Reshaping a nanobody against a MarR family regulator

The target was a MarR family transcriptional regulator from Enterobacteriaceae, with this sequence: MLDKLGLTYPQYLVMITLWNQDGRTVKELGGILFLESSTLTPLLKRLESAGLITRTRNPKDEREVLIHLTEKGDTLKIEASNITRCIVDTLGMDADAVADIKSSVDKIRDRLHRAQRPDN

The binder was a nanobody, and it started from this sequence: QVQLQESGGGLVQAGDSLRLSCAASGRTFSILQMGWFRQAPGKEREFVAGIFSIGGSTHYADFVKGRFTISRDNVKNTVYLQMNSLKPEDTAVYYCAALRVSYSGGNYVLTYYWGQGTQVTVSS

In silico complex, binder last:
């Protein structure tokens, strides 16, 4: 699924935060995504190389690096929306999660059949 | 809604180990990005460890790398922080945090959940 966007999962999460609000600092992105800056910087460099973001020094505070979407990065948002829904479903559907969901569904179905059973 | 409840804090001696737990309520634990933060008196809250929902890869602040291990159990809806070789400078309130990402009404929505914190005190 993410392969169609050309993104790894961490890169996809970065893009989501920017689609939510553009112009975030690297520090803000790390805080939002629970990522250490040493992990985040290589991800951002790859996104910049792919033409999806720009990294610029904050003109008001040169210690900060601001991250902005490019036009290409912004327009990717629509294509990604279906993948976001699919990832939410897929995370709940790994082998163990599927087994747990099936068990829960079976229990609910059995209780509904008992409650709706016309003995009378 | 997601509610987070930390446990496992306490008073220990330098060099001891302690395991923190964070139980999450709600149906979407498996899609949450989970992390631990800490705050010592008079300091800003700082990142300690995080774990991705997909792939389960882990990330650590430089100051705790090698001593702490984050893990998650999607069956028990729980994230853990195993803290080894504790030092007095690890004394802080430790907070569990979760990030939920969703797409609604044409917009991406980021929702944060924070626990109440659990005190860890490391005596020399």
């Amino acid at each position: 699924m993410l392969d169609k966007l050309g993104l790894t999962y961490p890169q996809y999460l970065v893009m989501i935060t920017l689609w939510n609000q553009d112009g975030r600092t690297v520090k803000e992105l790390g805080g939002i995504l629970f990522l250490e800056s040493s992990t985040l910087t290589p991800l951002l460099k790859r996104l910049e190389s792919a033409g999806l973001i720009t990294r610029t020094r904050n003109p008001k505070d040169e210690r900060e690096v601001l991250i902005h979407l490019t036009e290409k990065g912004d327009t990717l948002k629509i294509e990604a929306s279906n993948i976001t829904r699919c990832i939410v479903d897929t995370l709940g559907m790994d082998a163990d999660a599927v087994a747990d969901i099936k068990s829960s569904v079976d229990k609910i179905r059995d209780r509904l059949h008992r409650a709706q059973r016309p003995d009378n | 809604q997601v509610q987070l409840q930390e446990s496992g804090g306490g008073l220990v001696q330098a060099g001891d180990s302690l395991r923190l737990s964070c139980a999450a309520s709600g149906r979407t634990f498996s899609i949450l990005q989970m992390g631990w933060f800490r705050q010592a008196p008079g300091k800003e809250r700082e990142f300690v460890a995080g774990i991705f929902s997909i792939g389960g890869s882990t990330h650590y602040a430089d100051f705790v790398k090698g001593r702490f291990t984050i893990s998650r159990d999607n069956v028990k809806n729980t994230v853990y922080l195993q803290m080894n070789s504790l030092k007095p400078e690890d004394t802080a309130v430790y907070y569990c945090a979760a990030l939920r990402v969703s797409y609604s009404g044409g917009n991406y929505v980021l929702t944060y959940y924070w626990g109440q914190g659990t005190q860890v005190t490391v005596s020399s």

Let's begin with the site, numbering each chain sequentially rather than by an antibody scheme. The nanobody's first two binding loops, CDR1 and CDR2, met a largely hydrophobic surface around the target's Tyr9, Leu13 and Leu91. The third, CDR3, lay across helices carrying the target's Ile16, Trp19, Ser81 and Thr84. A target loop presented Phe34 to the binder's Phe37, Phe47 and Tyr112.

All structures and effects on binding were computed with a model, not measured. Each design added replacements to the running best, initially the starting nanobody.

The first design combined G35R, I54V and G106F. In the binder, Gly35 had grazed the target's Phe34, Ile54 had rested against its Tyr9 and Leu91, and Gly106 had just reached its Lys77. Predicted affinity decreased, and the starting nanobody stayed. The model could not place this variant reliably. A charged arginine beside a hydrophobic ring may have been unwelcome, but any of the three replacements could have been responsible.

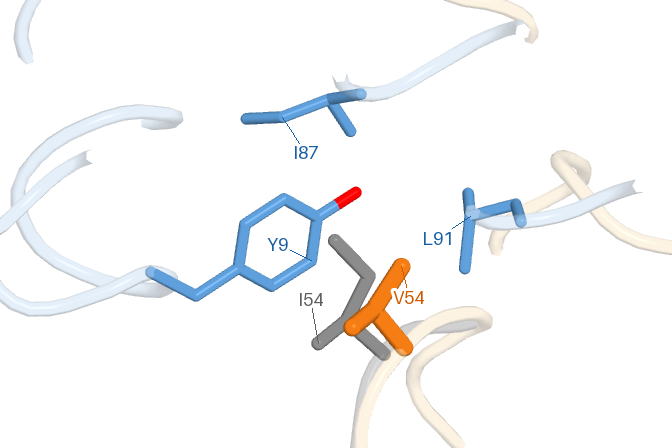
I54V is laid onto the earlier pose, with the old side chain gray, the new one orange and the target's Tyr9, Ile87 and Leu91 blue. Only one of the repeated predictions is pictured each time, with dashes for its possible hydrogen bonds; the text goes by what most predictions agree on, which may be fewer bonds.

Next came Y108P in CDR3. The tyrosine had lain against the target's Ile16, Trp19, Lys77 and Thr84, with hydrogen bonds to Asn20, Lys77, Ser81 and Thr84. The modelled interaction got stronger, making this the running best. Proline kept only the contact with the target's Ile16, so its own contacts did not explain the gain. The pose shifted, however: the binder's Leu32 now met the target's Tyr9 and Leu13, and the binder's Gln33 moved its hydrogen bond from the target's Tyr9 to the target backbone at Leu33. Perhaps that seating outweighed the losses.

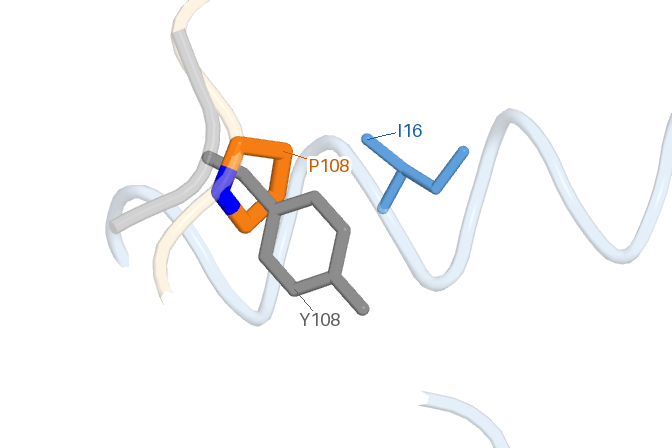
Y108P appears beside the target's Ile16, with the old binder laid onto the new pose.

The third design brought together F29P, L32Y and S104G. The binder's Phe29 had touched the target's Leu91, and its Leu32 the target's Tyr9 and Leu13, while the serine had no regular partner. The result was a weaker modelled interaction, and none was kept. In a shifted pose, the proline reached the target's Asp100 and Ser103, the tyrosine stayed on Tyr9 and Leu13, and the glycine bonded to Asp96. New salt bridges formed, but the binder's Phe52 and Ile54 left the target's Tyr9. Polar contacts may have been a poor exchange for that packing.

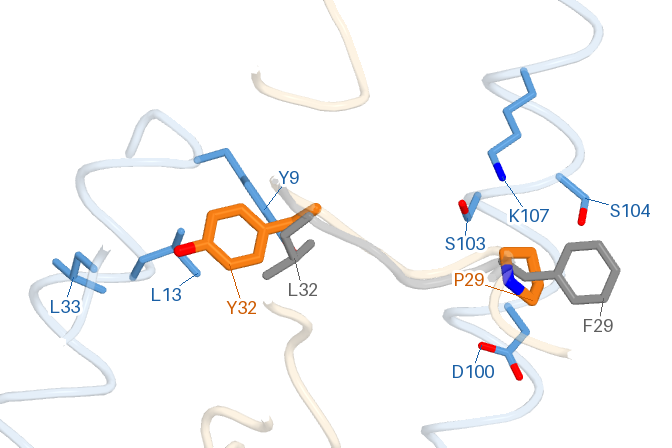
F29P and L32Y are shown near the target's Tyr9, Leu13, Asp100 and Ser103, with the old binder laid onto the new pose.

Then came G35Y, N107H and P108F. The glycine had only skimmed the target's Phe34, the asparagine had made no lasting contact, and the proline had touched the target's Ile16. Predicted affinity increased, and all three entered the running best. As the pose moved, the binder's Phe108 settled among the target's Ile16, Trp19, Lys77, Ala80, Ser81 and Thr84, its backbone bonding to Asn20. The new tyrosine met the target's Phe34 and bonded to the backbone of Leu33, while the histidine brushed Asn20. Both larger rings plausibly covered hydrophobic surface, though this design could not divide the credit.

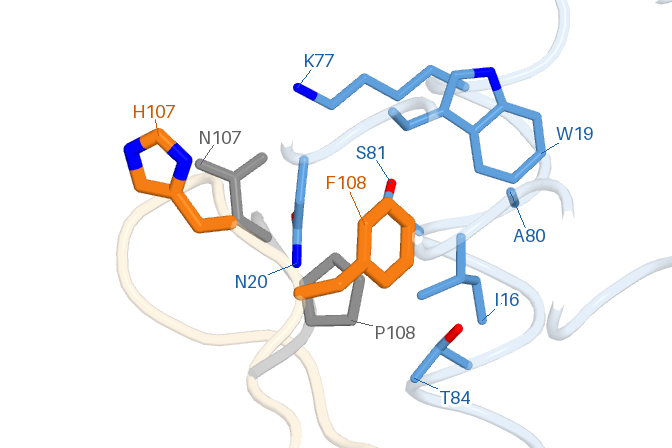
P108F and N107H are shown with the target's Ile16, Trp19, Asn20, Lys77, Ala80, Ser81 and Thr84.

S30A replaced a CDR1 serine that had hydrogen-bonded to the backbone of the target's Leu91. Predicted affinity was essentially unchanged, so serine stayed. Alanine leaned against the same leucine instead. Either the bond was worth little, as is common where water competes, or the nonpolar contact made up for it.

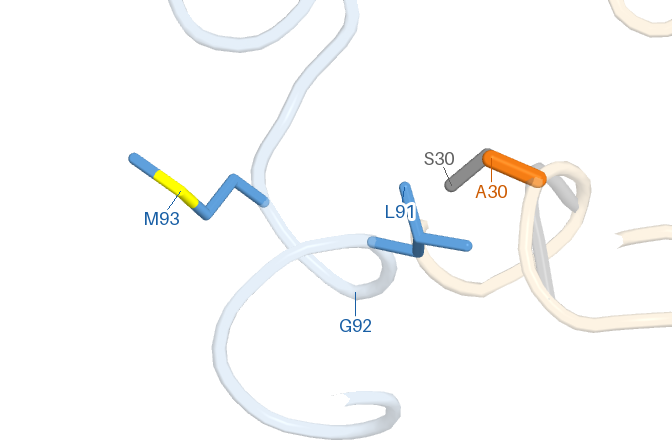
S30A appears alongside the target's Leu91, Gly92 and Met93.

In CDR2, F52R replaced a ring that had sat among the target's Tyr9, Pro10, Leu13 and Leu35. The modelled interaction got much weaker, and the design was dropped. No trustworthy pose emerged, but consider those neighbors: they offered mostly hydrocarbon and no negative charge. Arginine would probably have had to shed water with little in return.

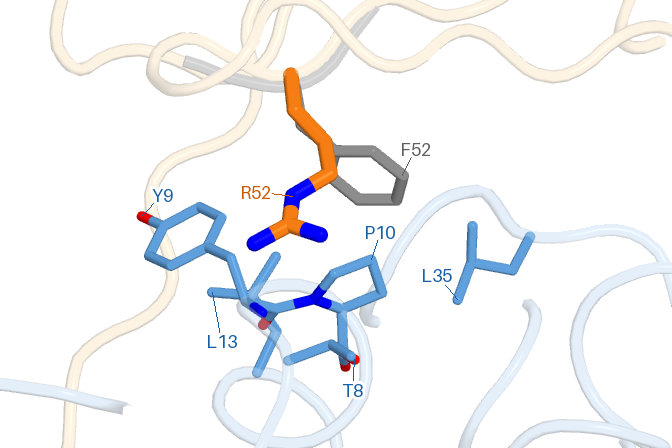
F52R is laid onto the earlier pose beside the target's Thr8, Tyr9, Pro10, Leu13 and Leu35.

G106P changed a CDR3 glycine that had been at the fringe of the target's Lys77. The modelled interaction held about level, and the running best kept glycine. With proline, a backbone hydrogen bond to that lysine appeared. The loop seemed to tolerate a stiffer residue without profiting from it.

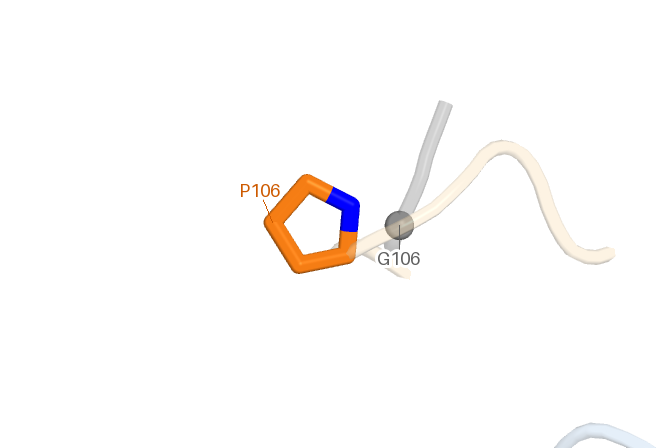
G106P is shown with no target residue near enough to be drawn.

The next design carried S30H, Y103H and Y112W. The serine had bonded to the target's Leu91, and the binder's Tyr103 had covered the target's Ser81 and Thr84. The binder's Tyr112 had touched the target's Ile32 and Phe34, bonding to the backbone of the former. Predicted affinity decreased sharply, and all three were discarded. Both histidines preserved the earlier contacts, but tryptophan lost the target's Ile32, and the binder's Tyr35 lost the target's Leu33 and Phe34. The bulkier ring may have disturbed the fit around that loop, although it was never tried alone.

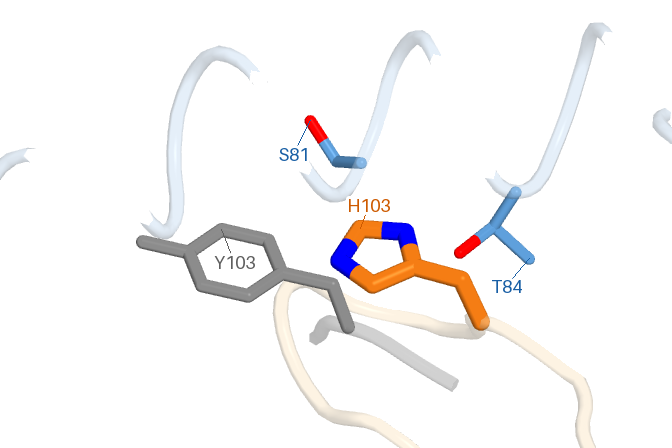
Y103H appears against the target's Ser81 and Thr84.

F108N exchanged the ring lying among the target's Ile16, Trp19, Lys77, Ala80, Ser81 and Thr84 for a small amide. This weakened the modelled interaction, so phenylalanine remained. Asparagine still touched the target's Ile16, kept the backbone bond to Asn20 and added a hydrogen bond to Thr84. That bond apparently could not repay the loss of broad nonpolar contact.

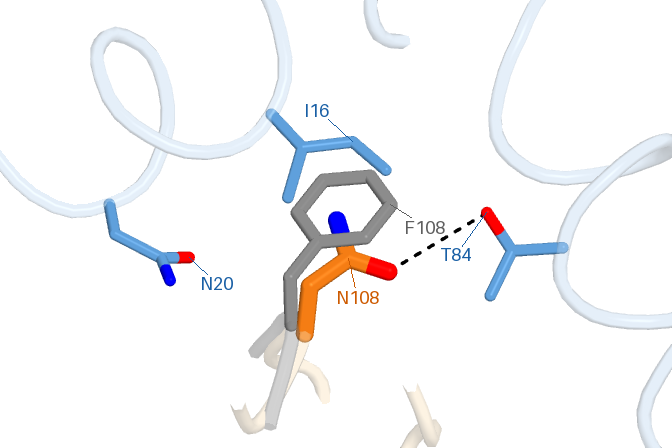
F108N is shown with the target's Ile16, Asn20 and Thr84, with the old binder laid onto the new pose.

Back in CDR1, F29A removed a ring that had no consistent target contact in the running best. Predicted affinity increased, and alanine was carried forward. It touched the target's Val88 in a shifted pose, where the binder's Leu32 regained the target's Tyr9 and Leu13, and the binder's Gln33 bonded again to the target's Leu33. Meanwhile, the binder's Ser30 and Ile31 let go of the target's Leu91. A small side chain may have allowed the loop to settle more comfortably.

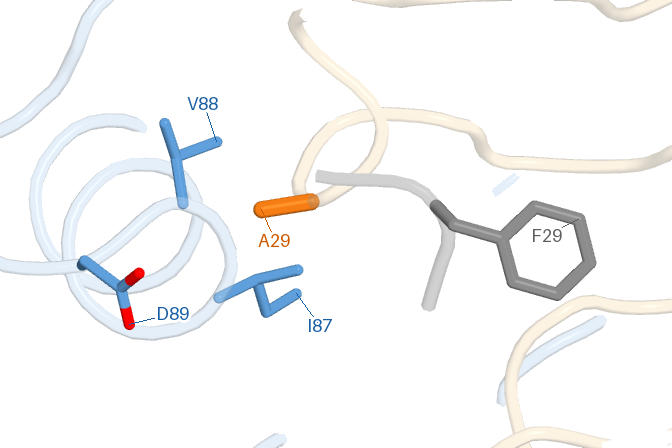
F29A appears near the target's Ile87, Val88 and Asp89, with the old binder laid onto the new pose.

F108E followed, at a phenylalanine that now contacted the target's Ile16, Trp19, Lys77, Ala80 and Ser81. The modelled interaction became far weaker, and the running best stood. Glutamate retained only the contact with the target's Trp19 and the backbone bond to Asn20. Even with a lysine nearby, this surface probably made a poor home for a negative charge.

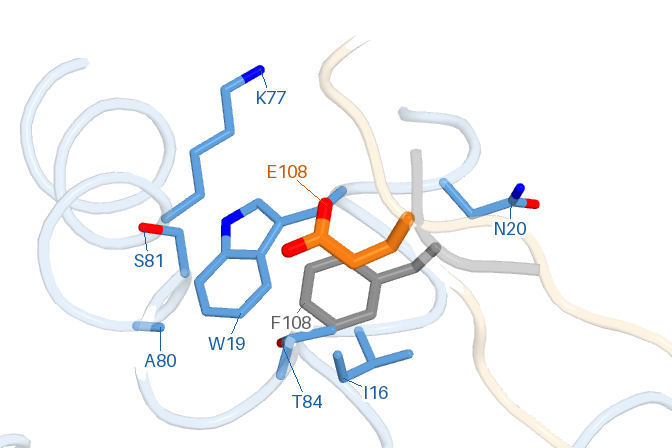
F108E is shown among the target's Ile16, Trp19, Asn20, Lys77, Ala80, Ser81 and Thr84.

Another design joined R27T, R100Y and V101D. Neither arginine had engaged the target steadily, whereas the valine had rested on the target's Ile16. Predicted affinity went down, and the set was left behind. Threonine and tyrosine found no partners, and aspartate hardly reached that isoleucine, though the binder's Tyr35 gained a bond to the target backbone at Ile32. Charge at a hydrophobic contact was a plausible cause, but removing two positive charges could also have mattered.

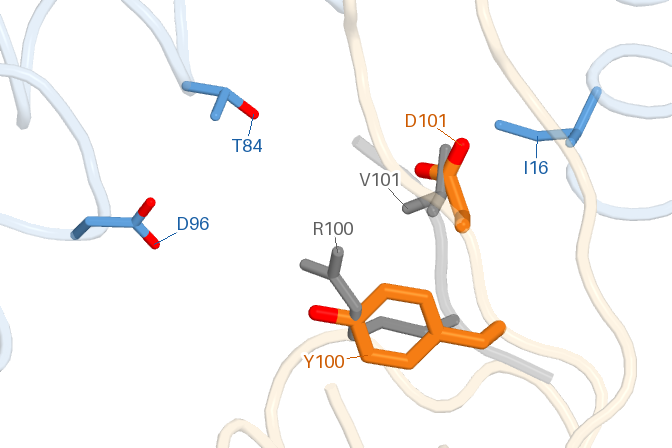
V101D and R100Y appear with the target's Ile16, Thr84 and Asp96.

R27K, S53Y and F108L were then tried together. The arginine had lacked a stable contact, the serine had grazed the target's Tyr9, and the phenylalanine had spanned the target's surface from Ile16 and Trp19 across to Ser81. The modelled interaction got weaker, leaving the running best in place. Lysine and tyrosine made only glancing contacts. Leucine touched the target's Trp19 and Thr84 and kept the bond to Asn20, but covered less ground, which may have contributed to the loss.

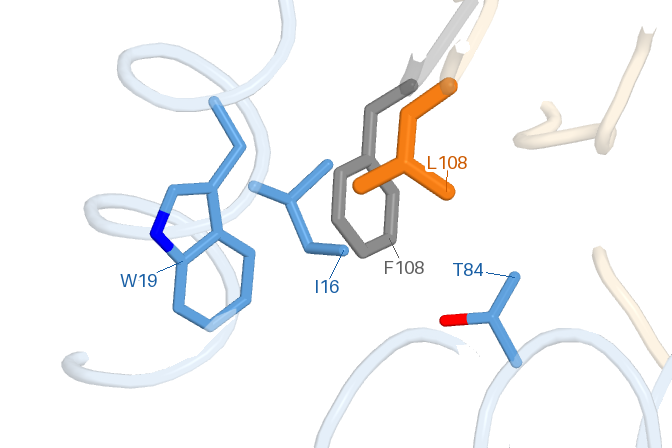
F108L is shown beside the target's Ile16, Trp19 and Thr84, with the old binder laid onto the new pose.

Y103L replaced a CDR3 tyrosine that had been lying on the target's Ser81. There was no appreciable change in predicted affinity, and the design was not adopted. The pose shifted, and leucine touched both Ser81 and Thr84 of the target. The aromatic ring and its hydroxyl therefore seemed dispensable here.

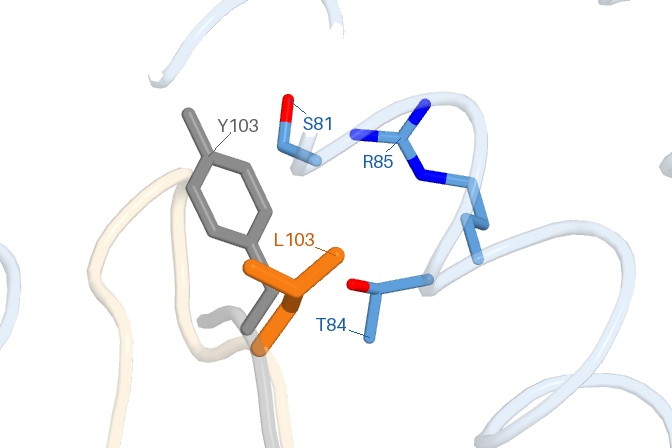
Y103L appears next to the target's Ser81, Thr84 and Arg85.

The following design combined I31L, L32Y and I54P. All three old residues had met the target's Tyr9: the binder's Ile31 faintly, Leu32 through a backbone bond, and Ile54 by packing. The latter two had also touched the target's Leu13 and Ile87, respectively. A large decrease in predicted affinity ruled the set out. In the altered pose, tyrosine and proline touched the target's Tyr9, the new leucine had no steady partner, and the backbone bond was gone. The binder's Leu110 also lost the target's Ile16 and Thr17. Extra bulk in CDR1 or a stiffened CDR2 may have unseated the nanobody.

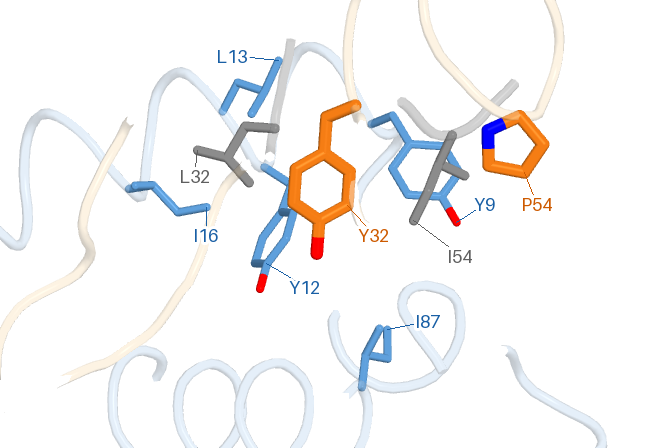
L32Y and I54P are shown with the target's Tyr9, Tyr12, Leu13, Ile16 and Ile87.

Next were L32S, S104D and F108M. The leucine had engaged the target's Tyr9 and Leu13, the serine had no lasting partner, and the phenylalanine had covered the patch around the target's Ile16 and Trp19. The modelled interaction weakened greatly, and nothing was retained. With no dependable pose, new contacts could not be read. Changing two hydrophobic anchors at once was a likely cause, though the added charge could not be excluded.

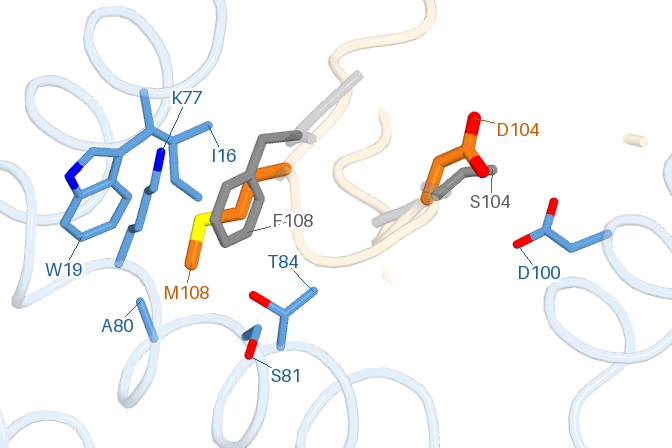
F108M and S104D are laid onto the earlier pose near the target's Ile16, Trp19, Ser81, Thr84 and Asp100.

F52M, Y103L and G106I came as a group. The phenylalanine had contacted the target's Tyr9, Pro10, Leu13 and Leu35, the tyrosine had touched its Ser81, and the glycine had made no steady contact. The modelled interaction got stronger, and this became the running best. Methionine kept the ring's partners, leucine reached the target's Ser81, Thr84 and Arg85, and isoleucine joined it on Ser81. The pose shifted too, adding CDR1 contacts with the target's Leu13, Ile16 and Leu91. Because Y103L alone had been neutral, the gain probably involved the flexible methionine, the added isoleucine or the combination.

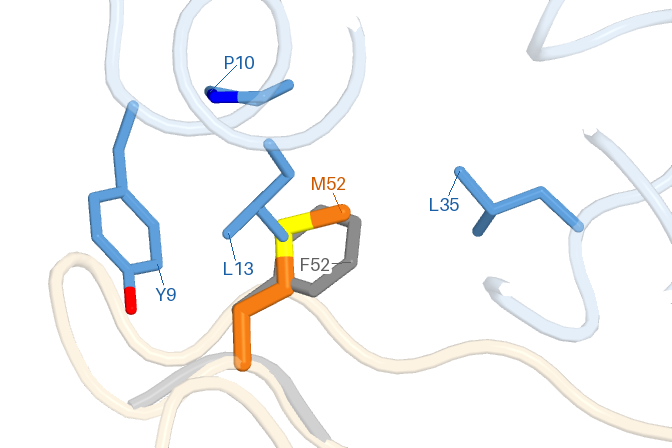
F52M appears among the target's Tyr9, Pro10, Leu13 and Leu35, with the old binder laid onto the new pose.

L32W replaced a leucine that had nestled against the target's Leu13 and Ile16 while its backbone bonded to Tyr9. Predicted affinity decreased steeply, so leucine stayed. The model found no convincing placement for this variant. Tryptophan was probably too large for the space, in keeping with the two designs that had put tyrosine there.

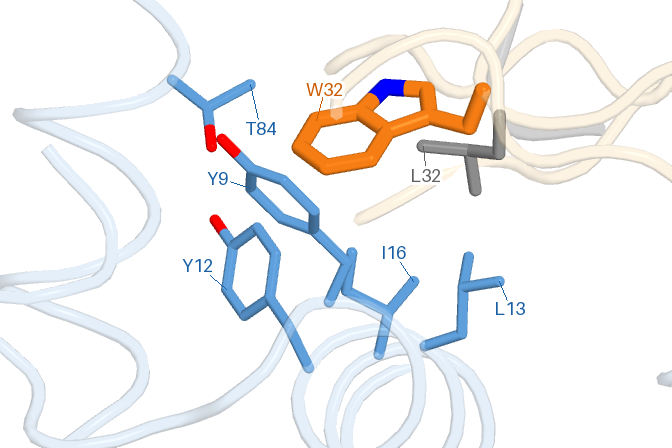
L32W is shown with the target's Tyr9, Tyr12, Leu13, Ile16 and Thr84.

The best design overall thus differed from the start by F29A, G35Y, F52M, Y103L, G106I, N107H and Y108F. Its predicted affinity was far higher, and its interface was modelled with confidence. This was its sequence: QVQLQESGGGLVQAGDSLRLSCAASGRTASILQMYWFRQAPGKEREFVAGIMSIGGSTHYADFVKGRFTISRDNVKNTVYLQMNSLKPEDTAVYYCAALRVSLSGIHFVLTYYWGQGTQVTVSS

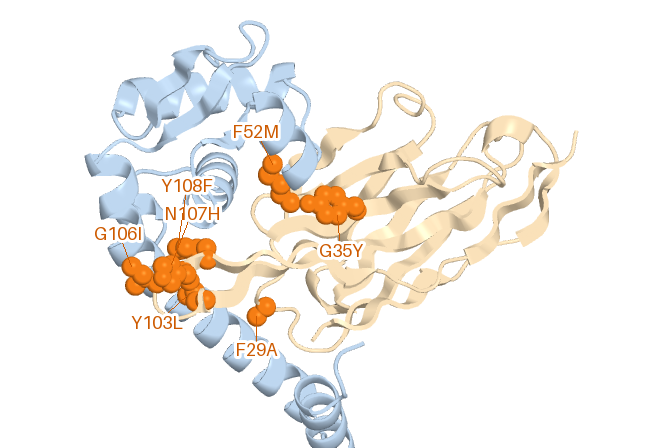
The whole final complex shows the target in pale blue, the binder in pale orange and the side chains that differ from the start as orange spheres.

So what did this target want from a binder? The predictions favored hydrophobic side chains sized to their places. At binder position 108, they favored phenylalanine, spread over the target's Ile16 and Trp19, above asparagine or glutamate, although proline's gain over tyrosine showed that coverage was not everything. At binder position 52, phenylalanine or methionine suited the surface around the target's Pro10 and Leu13. In CDR1, they favored leucine at 32 and a small alanine at 29.

Around the target's Phe34, the preferred model kept an aromatic cluster of the binder's Tyr35, Phe37, Phe47 and Tyr112, the last also bonding to the target backbone. The binder's Leu103 and Ile106 covered the helix around the target's Ser81. Support for both groups was less direct, since the gains came in combinations and the two framework phenylalanines were never varied.

The predictions disfavored arginine at binder position 52 and glutamate at 108, suggesting that charge should stay off those patches. They also disfavored a bulky ring at 32 and, less certainly, aspartate at 101 and tryptophan at 112. Extra hydrogen bonds and salt bridges did not rescue predicted affinity when hydrophobic packing was lost.